The target is a YtkA-like domain-containing protein from Oceanobacillus piezotolerans: MLVLIVFAIGFYIVKGTPQEGDGEGAEELAALEVDFEVPETAEVGETVPLKATVYYGDSLVIDAEEVTFEIWEQGLEEESIMLDTTNHQDGTYTAETNFEKDGIYEMYAHTTARDLHTMPKKTITIGNGVTNEE

We start from this 74-residue minibinder: SDRFRITFEAEDLDEARRAFRRYLRYRVKQRRRRRGDDGSEEELVEIVLRRLRGRPLILIDENGKRIRVTVTEQ

Folding the sequences together gives this model.
């Protein structure tokens, strides 16, 4: 189901502006930012630590409504899995996982805080990185 | 008919549309996982869109650029 979900419910994308952000609006709605730390590589079966550090402006967010990691093998986004995180009460949110097959995997850190949402994306190569037919 | 209007403020509107589509997919998947809700994808997207009305949503696209999304119901 591609972009059709939006299409199927009578949905318009009406307006975009090439120039983003009046300074006033950006300042009032301070940016929600996430430093998403994912190792560049790991071996099959190796424990992989995942860490998100959440900021609202320059302040750490210790009370995000949600920090959830979404992981999928490259090209298979519809088959993604969700990992809940541990909130360490210091602005950091972590999980551990492992991968059972060689390949390239992509991840989002879905973060909701202050009624805002951001989802930085990272990639990890497992083993030799060969994406095999499954 | 047109039930919802989505307004983007972004450098790249195609990337904004793709990022918002990914966000909606995530929200539907989470709602199914958390609530056991087995409604159709269309029904769940509608619920998510209604919850977004009148609130700014800031998304980060794959190039690290910020996207402001506003949802209004017709």
């Amino acid at each position: 189901m591609l972009v059709l979900i939006v299409f199927a419910i009578g949905f318009y994308i009406v307006k975009g502006t090439p120039q983003e952000g009046d300074g006033e609006g950006a300042e009032e709605l301070a940016a929600l930012e996430v430093d998403f730390e994912v190792p560049e590589t790991a071996e099959v079966g190796e424990t992989v630590p995942l860490k998100a550090t959440v900021y609202y402006g320059d302040s750490l967010v210790i009370d995000a409504e949600e920090v959830t990691f979404e992981i999928w093998e490259q090209g298979l986004e519809e088959e993604s899995i969700m990992l809940d995180t541990t909130n360490h009460q210091d602005g950091t949110y972590t999980a551990e996982t492992n991968f059972e097959k060689d390949g390239i995997y992509e991840m989002y850190a879905h973060t909701t805080a202050r009624d805002l949402h951001t989802m930085p994306k990272k990639t990890i190569t497992i083993g030799n990185g060969v994406t095999n037919e499954e | 008919s047109d039930r919802f209007r989505i307004t983007f403020e972004a450098e790249d509107l195609d990337e904004a549309r793709r990022a918002f589509r990914r966000y909606l997919r995530y929200r539907v998947k989470q709602r199914r996982r958390r609530r056991g809700d087995d409604g159709s994808e269309e029904e769940l997207v509608e619920i998510v869109l209604r919850r977004l009305r009148g609130r700014p949503l800031i998304l980060i696209d794959e190039n690290g650029k910020r996207i402001r999304v506003t949802v209004t119901e017709q």

At the site, the binder's first helix lies across target strands bearing acidic Glu66 and Glu70 alongside Met82, Tyr108, His110 and His117. The binder's second strand sits by target Leu116 and His117, and its first strand follows a target loop from Gly10 to Val14. Every structure and outcome we discuss is computed by a model, not measured. Each variant changes the best binder so far, which we call the parent.

## Variant 1: R17W and Q30S

We begin in the binder's first helix, where Arg17 rests against target Ile13 and Gln30 hydrogen-bonds to target Glu66 and Thr68. With R17W and Q30S, predicted binding is far weaker. The model cannot place this binder reliably. Serine may be too short for those bonds, but we cannot separate the two changes.

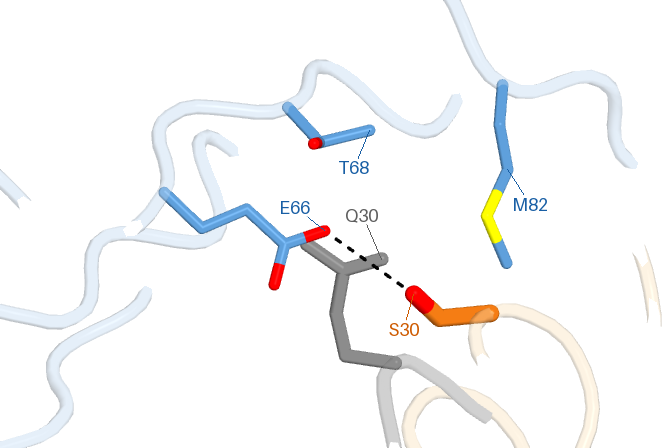
Q30S, with the old side chain in gray, the new one in orange, and target Glu66, Thr68 and Met82 in blue. Dashes in these pictures mark polar contacts in a single prediction; the text goes by what most predictions agree on, which may be fewer bonds.

## Variant 2: Y26R

Binder Tyr26, in the same helix, hydrogen-bonds to target Glu66 and nestles among target Met82, His110 and His117. Y26R is expected to be a much weaker binder. No dependable complex emerges, perhaps because a flexible, charged chain cannot replace a flat ring here.

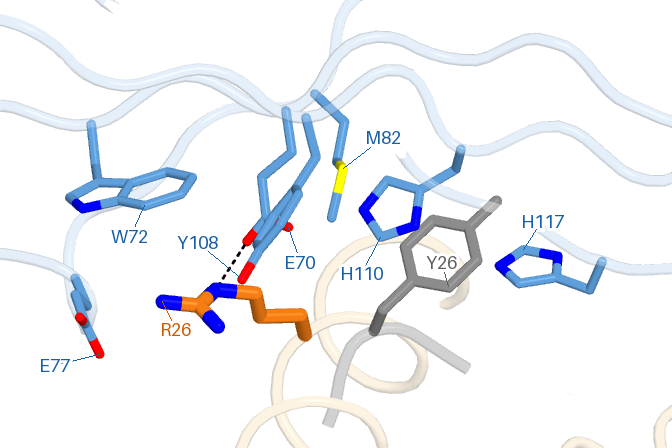
Y26R, shown with target Met82, Tyr108, His110 and His117.

## Variant 3: R21P

R21P replaces a first-helix arginine that has no lasting contact with the target. By the model, the variant is far less likely to bind. Its placement is uncertain, and proline, lacking a backbone amide hydrogen, probably disrupts the helix.

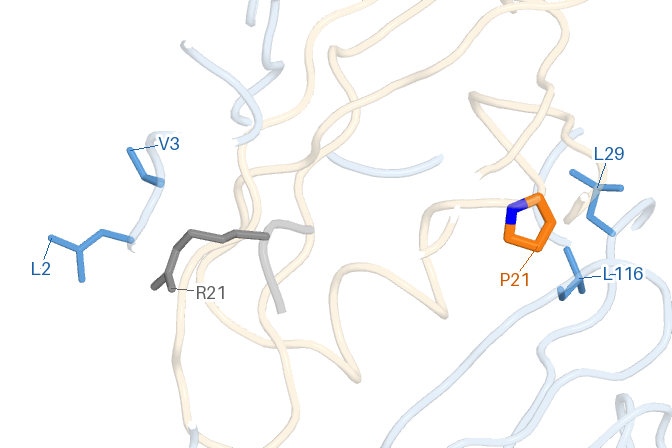
R21P overlaid on the parent's pose, with target Leu2, Val3, Leu29 and Leu116.

## Variant 4: R17M and K29N

R17M changes the binder's arginine beside target Ile13, while K29N replaces a first-helix lysine that hydrogen-bonds to target Ser80 and leans on Met82. Predicted binding falls sharply, and the model finds no convincing arrangement. Asparagine may lack the necessary reach, though either change could be responsible.

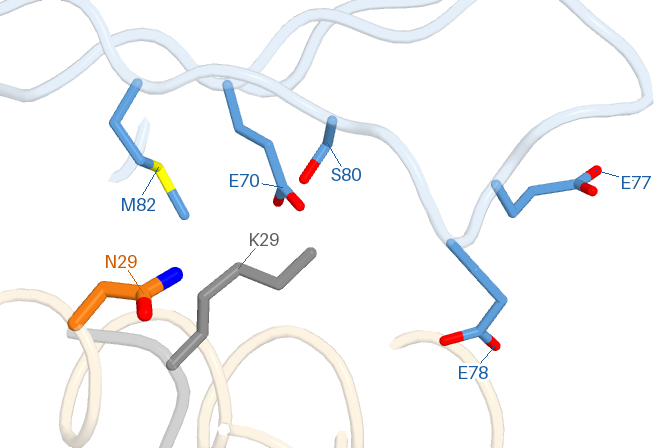
K29N among target Glu70, Glu77, Glu78, Ser80 and Met82.

## Variant 5: E11R and R55F

Now we visit the binder's loops, where Glu11 grazes target Pro18 and Arg55 forms a salt bridge with target Asp115. E11R with R55F is expected to be a weaker binder. It docks differently, and neither new residue holds a contact. The lost charge pair may matter, but it is not tested alone.

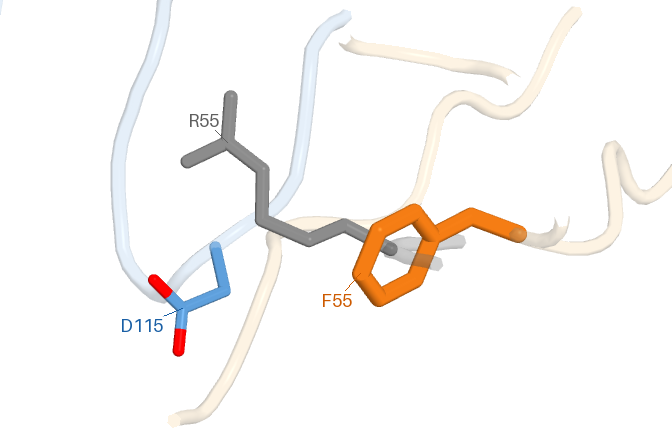
R55F, shown with target Asp115.

## Variant 6: R21E and K29P

Back in the binder's first helix, Arg21 has no regular partner, while Lys29 meets target Ser80 and Met82. R21E with K29P makes binding much less likely, by the model, and gives no trustworthy pose. A proline within the helix is the natural suspect, although the charge reversal may contribute.

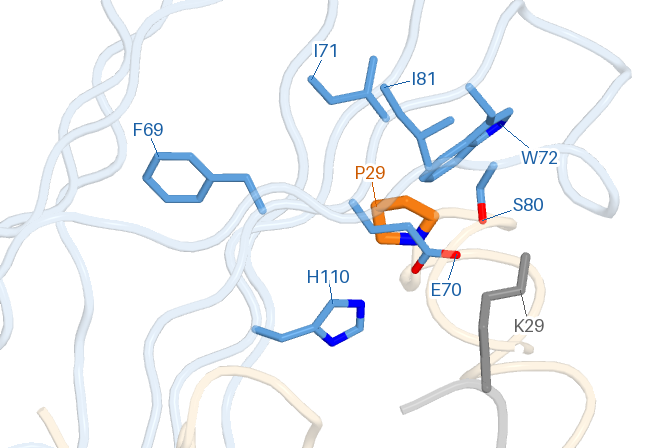
K29P overlaid on the parent's pose, with target Glu70, Trp72, Ser80 and His110.

## Variant 7: F8L

Phe8, on the binder's first strand, lies against target Ile13. With F8L, predicted binding is stronger. Leucine keeps that contact, and binder Pro56 now meets target Asp115. The smaller hydrophobic side chain may settle more easily, though the contacts offer little explanation. We carry F8L forward.

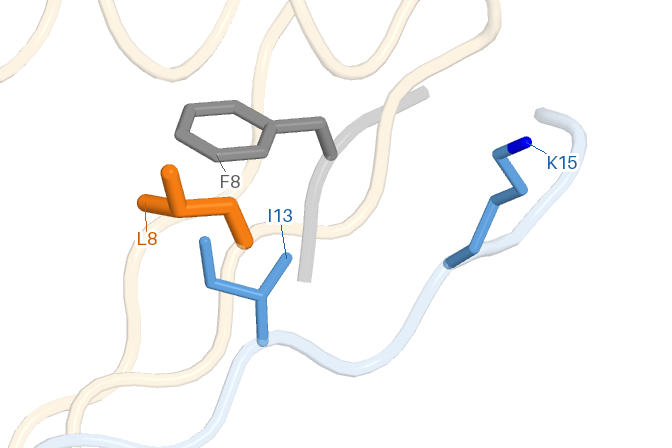
F8L beside target Ile13 and Lys15.

## Variant 8: I6V and Y26F

In this new parent, first-strand Ile6 touches target Phe11. Binder Tyr26 hydrogen-bonds to target Glu66 and contacts target Thr68, Met82, His110 and His117. Together, I6V and Y26F are expected to give a stronger binder.

The pose shifts, and the valine only brushes target Phe11 and Tyr12. The phenylalanine keeps the ring's neighbors and rests against target Glu66, while binder Arg34 gains a hydrogen bond to target Thr68. The ring therefore seems more important than its hydroxyl, though this pair alone cannot assign credit. Both changes join the parent.

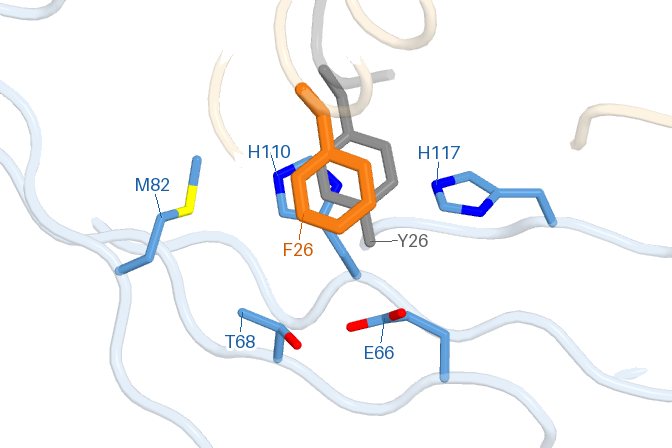
Y26F among target Glu66, Thr68, Met82, His110 and His117.

## Variant 9: R25D

Binder Arg25 reaches from the first helix to form salt bridges with target Glu70 and Glu77. R25D weakens predicted binding. Aspartate finds no stable partner, the binder shifts, and its Lys29 loses a hydrogen bond to the backbone of target Glu78, although other bonds appear. A plausible cause is repulsion between the new acid and the target's glutamates.

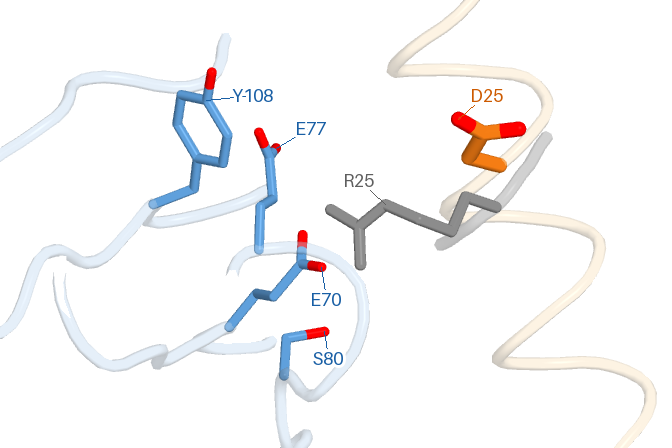
R25D with target Glu70, Glu77, Ser80 and Tyr108.

## Variant 10: E11D

E11D shortens a binder loop residue that has no consistent target contact in the parent. Predicted binding is about the same, so we keep the parent. In a shifted pose, aspartate just reaches target Thr17, suggesting that the length of this peripheral acid matters little.

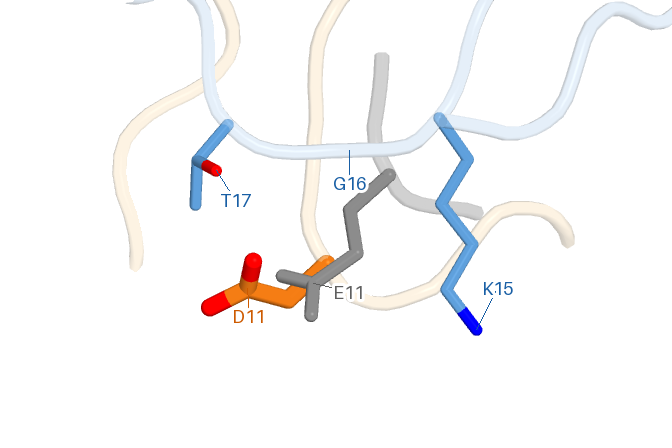
E11D near target Lys15, Gly16 and Thr17.

## Variant 11: K29S and L57Y

Binder Lys29 hydrogen-bonds to target Ser80 and the Glu78 backbone, and lies along target Met82. Leu57, on the binder's second strand, skims target Asp115 and His117. K29S with L57Y is far less likely to bind, by the model.

Serine holds no contact, and tyrosine meets target Ile13 instead. As the binder shifts, its Arg25, Gln30 and Ile58 lose bonds to target Glu70, Thr68 and Asp115, respectively. Either change might cause this wider loosening.

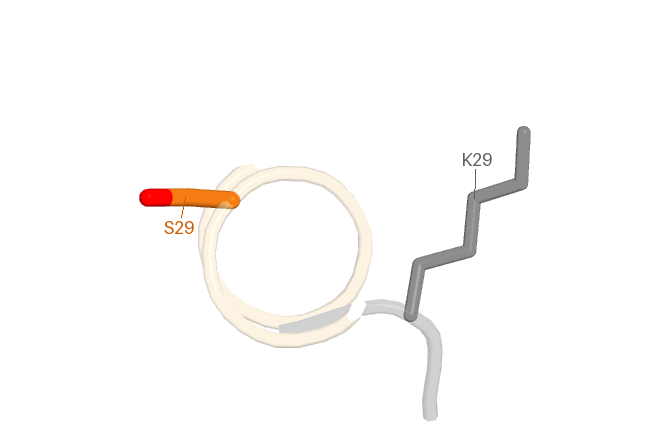
K29S, with the parent overlaid on the new pose and no target residue close enough to draw.

## Variant 12: L13Q

Leu13, early in the binder's first helix, makes only glancing contact with target Val14. L13Q leaves predicted binding essentially unchanged and is not kept. Glutamine rests against target Ile13 and Lys15, so these contacts at the edge apparently add little.

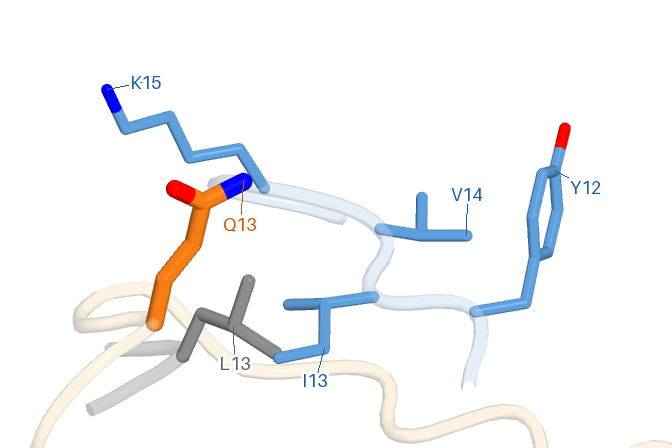
L13Q beside target Tyr12, Ile13, Val14 and Lys15.

## Variant 13: V6I

Binder Val6 lightly touches target Phe11 and Tyr12, and V6I restores the starting residue. The model finds this variant about as likely to bind as the parent. Isoleucine regains its contact with target Phe11 and a backbone hydrogen bond to target Tyr12. Since either residue serves, the gain in variant 8 probably comes from Y26F. The parent keeps valine.

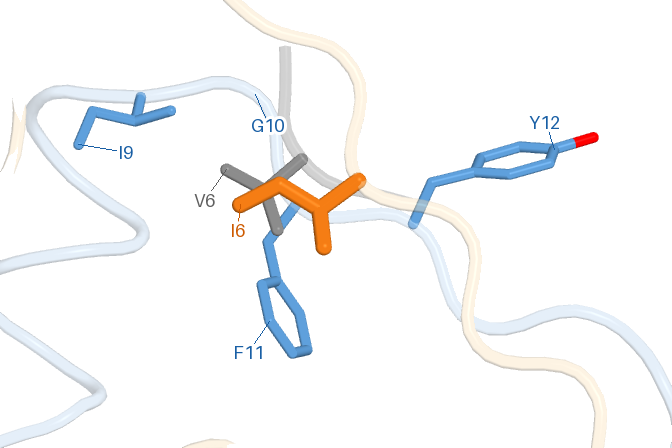
V6I with target Ile9, Gly10, Phe11 and Tyr12.

## Variant 14: E9A and Y23L

Glu9, on the binder's first strand, has no settled contact, while Tyr23, in its first helix, presses against target His117. With E9A and Y23L, predicted binding is weaker.

Alanine grazes target Gly16 through Pro18, and leucine still meets target His117. The pose moves, adding some contacts but breaking the bond from binder Arg34 to target Thr68. A ring may suit the histidine better, though neither change is isolated.

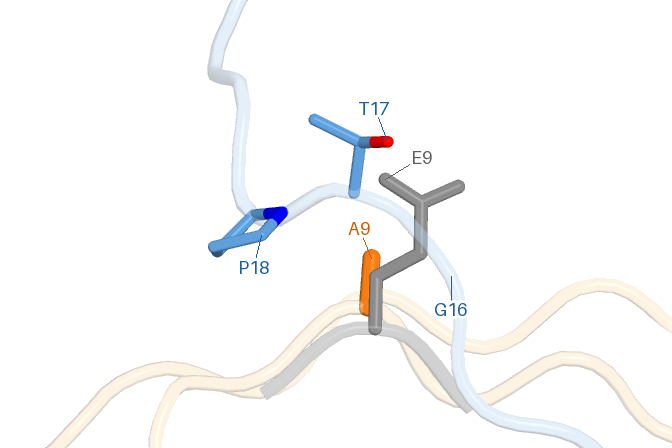
E9A near target Gly16, Thr17 and Pro18, with the parent overlaid on the new pose.

## Variant 15: E9D and R33L

E9D shortens that same unengaged binder glutamate. R33L replaces a first-helix arginine that lies on target Met82 and pairs with target Asp84. The result is expected to be a much weaker binder.

Aspartate touches target Gly16, and leucine retains target Met82 but cannot form the salt bridge. In the shifted complex, binder Gln30 also loses its bond to target Thr68. The missing charge is a reasonable explanation, but E9D may share the blame.

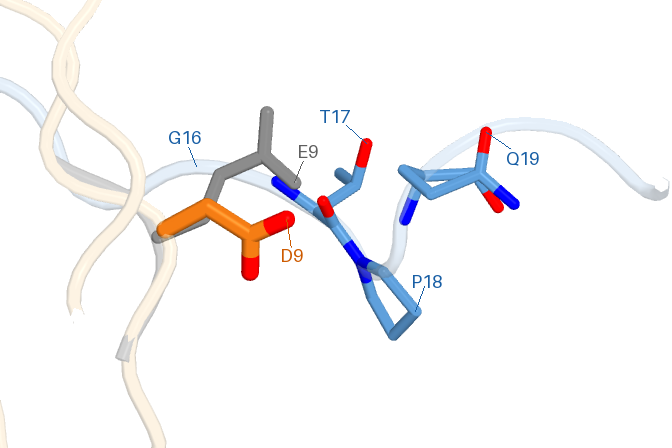
E9D near target Gly16 through Gln19, with the parent overlaid on the new pose.

## Variant 16: R25L

We return to binder Arg25 and its salt bridges with target Glu70 and Glu77. With R25L, predicted binding hardly changes, and the parent stays.

Leucine makes no lasting contact, while the binder shifts to bring its Val45 against target Ile9 and its Ile58 against target Leu29. Compare this with aspartate: both remove the bridges, but only the acid weakens the prediction. That supports repulsion as the problem with R25D, although leucine's greater comfort in a helix may also count.

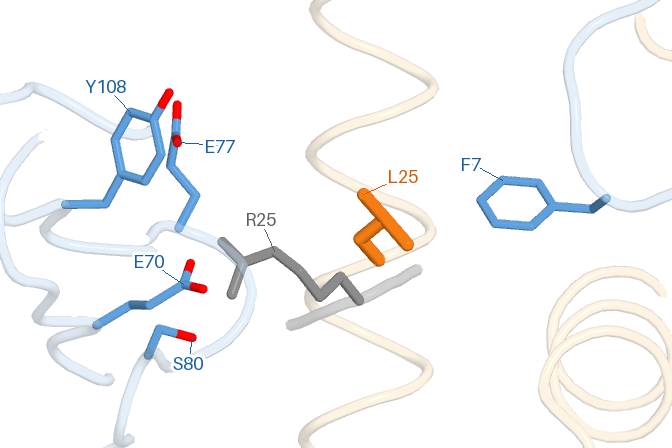
R25L with target Glu70, Glu77, Ser80 and Tyr108.

## Variant 17: A19I

Ala19, in the binder's first helix, sits just within reach of target Met119. A19I makes predicted binding far weaker. Isolcucine still only brushes that methionine, and the shifted binder even gains bonds from its Arg22 to target Tyr108 and its Arg27 to target Glu66. The contacts do not explain the loss; perhaps the branched side chain crowds the binder's own fold.

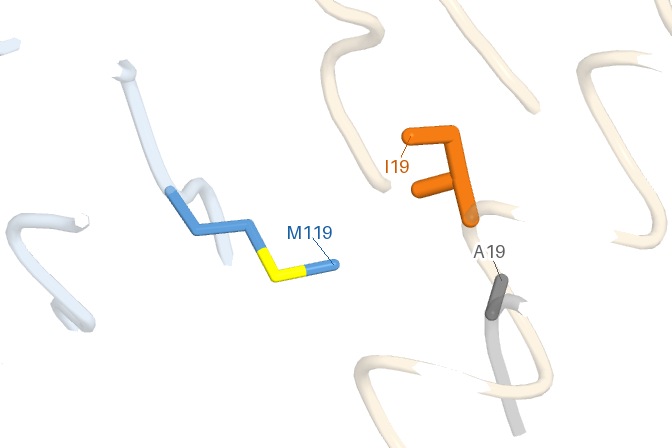
A19I beside target Met119.

## What this target wants

The best design is variant 8, which carries I6V, F8L and Y26F and is expected to be a much stronger binder than the start: SDRFRVTLEAEDLDEARRAFRRYLRFRVKQRRRRRGDDGSEEELVEIVLRRLRGRPLILIDENGKRIRVTVTEQ

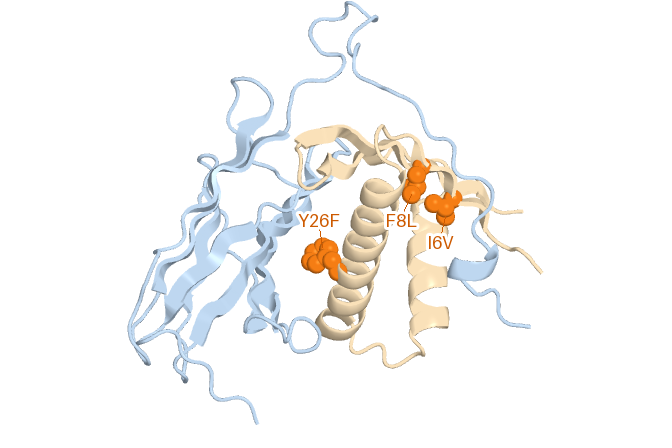
The final complex, with the target in pale blue, the binder in pale orange, and the I6V, F8L and Y26F side chains as orange spheres.

The predictions favor an interface carried by the binder's first helix. At its center, position 26 needs a ring against target Met82, His110 and His117, with phenylalanine apparently preferable to tyrosine. Nearby, binder Tyr23 meets target His117, and binder Arg22 lies against target Tyr108.

Around that center, the model favors long polar and positive side chains: binder Lys29 for target Ser80 and Glu78, binder Gln30 for target Glu66 and Thr68, and binder Arg33 and Arg34 for the target's acids, Asp84 and Glu66. This advice rests on contacts and paired changes, so their individual worth is uncertain. On the second strand, binder Ile58 and Ile60 add backbone hydrogen bonds along target Asp115 and His117.

Elsewhere in the binder, the predictions prefer leucine to phenylalanine at position 8, and accept valine or isoleucine at 6 and arginine or leucine at 25. They argue against proline in the first helix, isoleucine in place of the small Ala19, arginine in place of the central ring, and an acid at 25 facing the target's glutamates.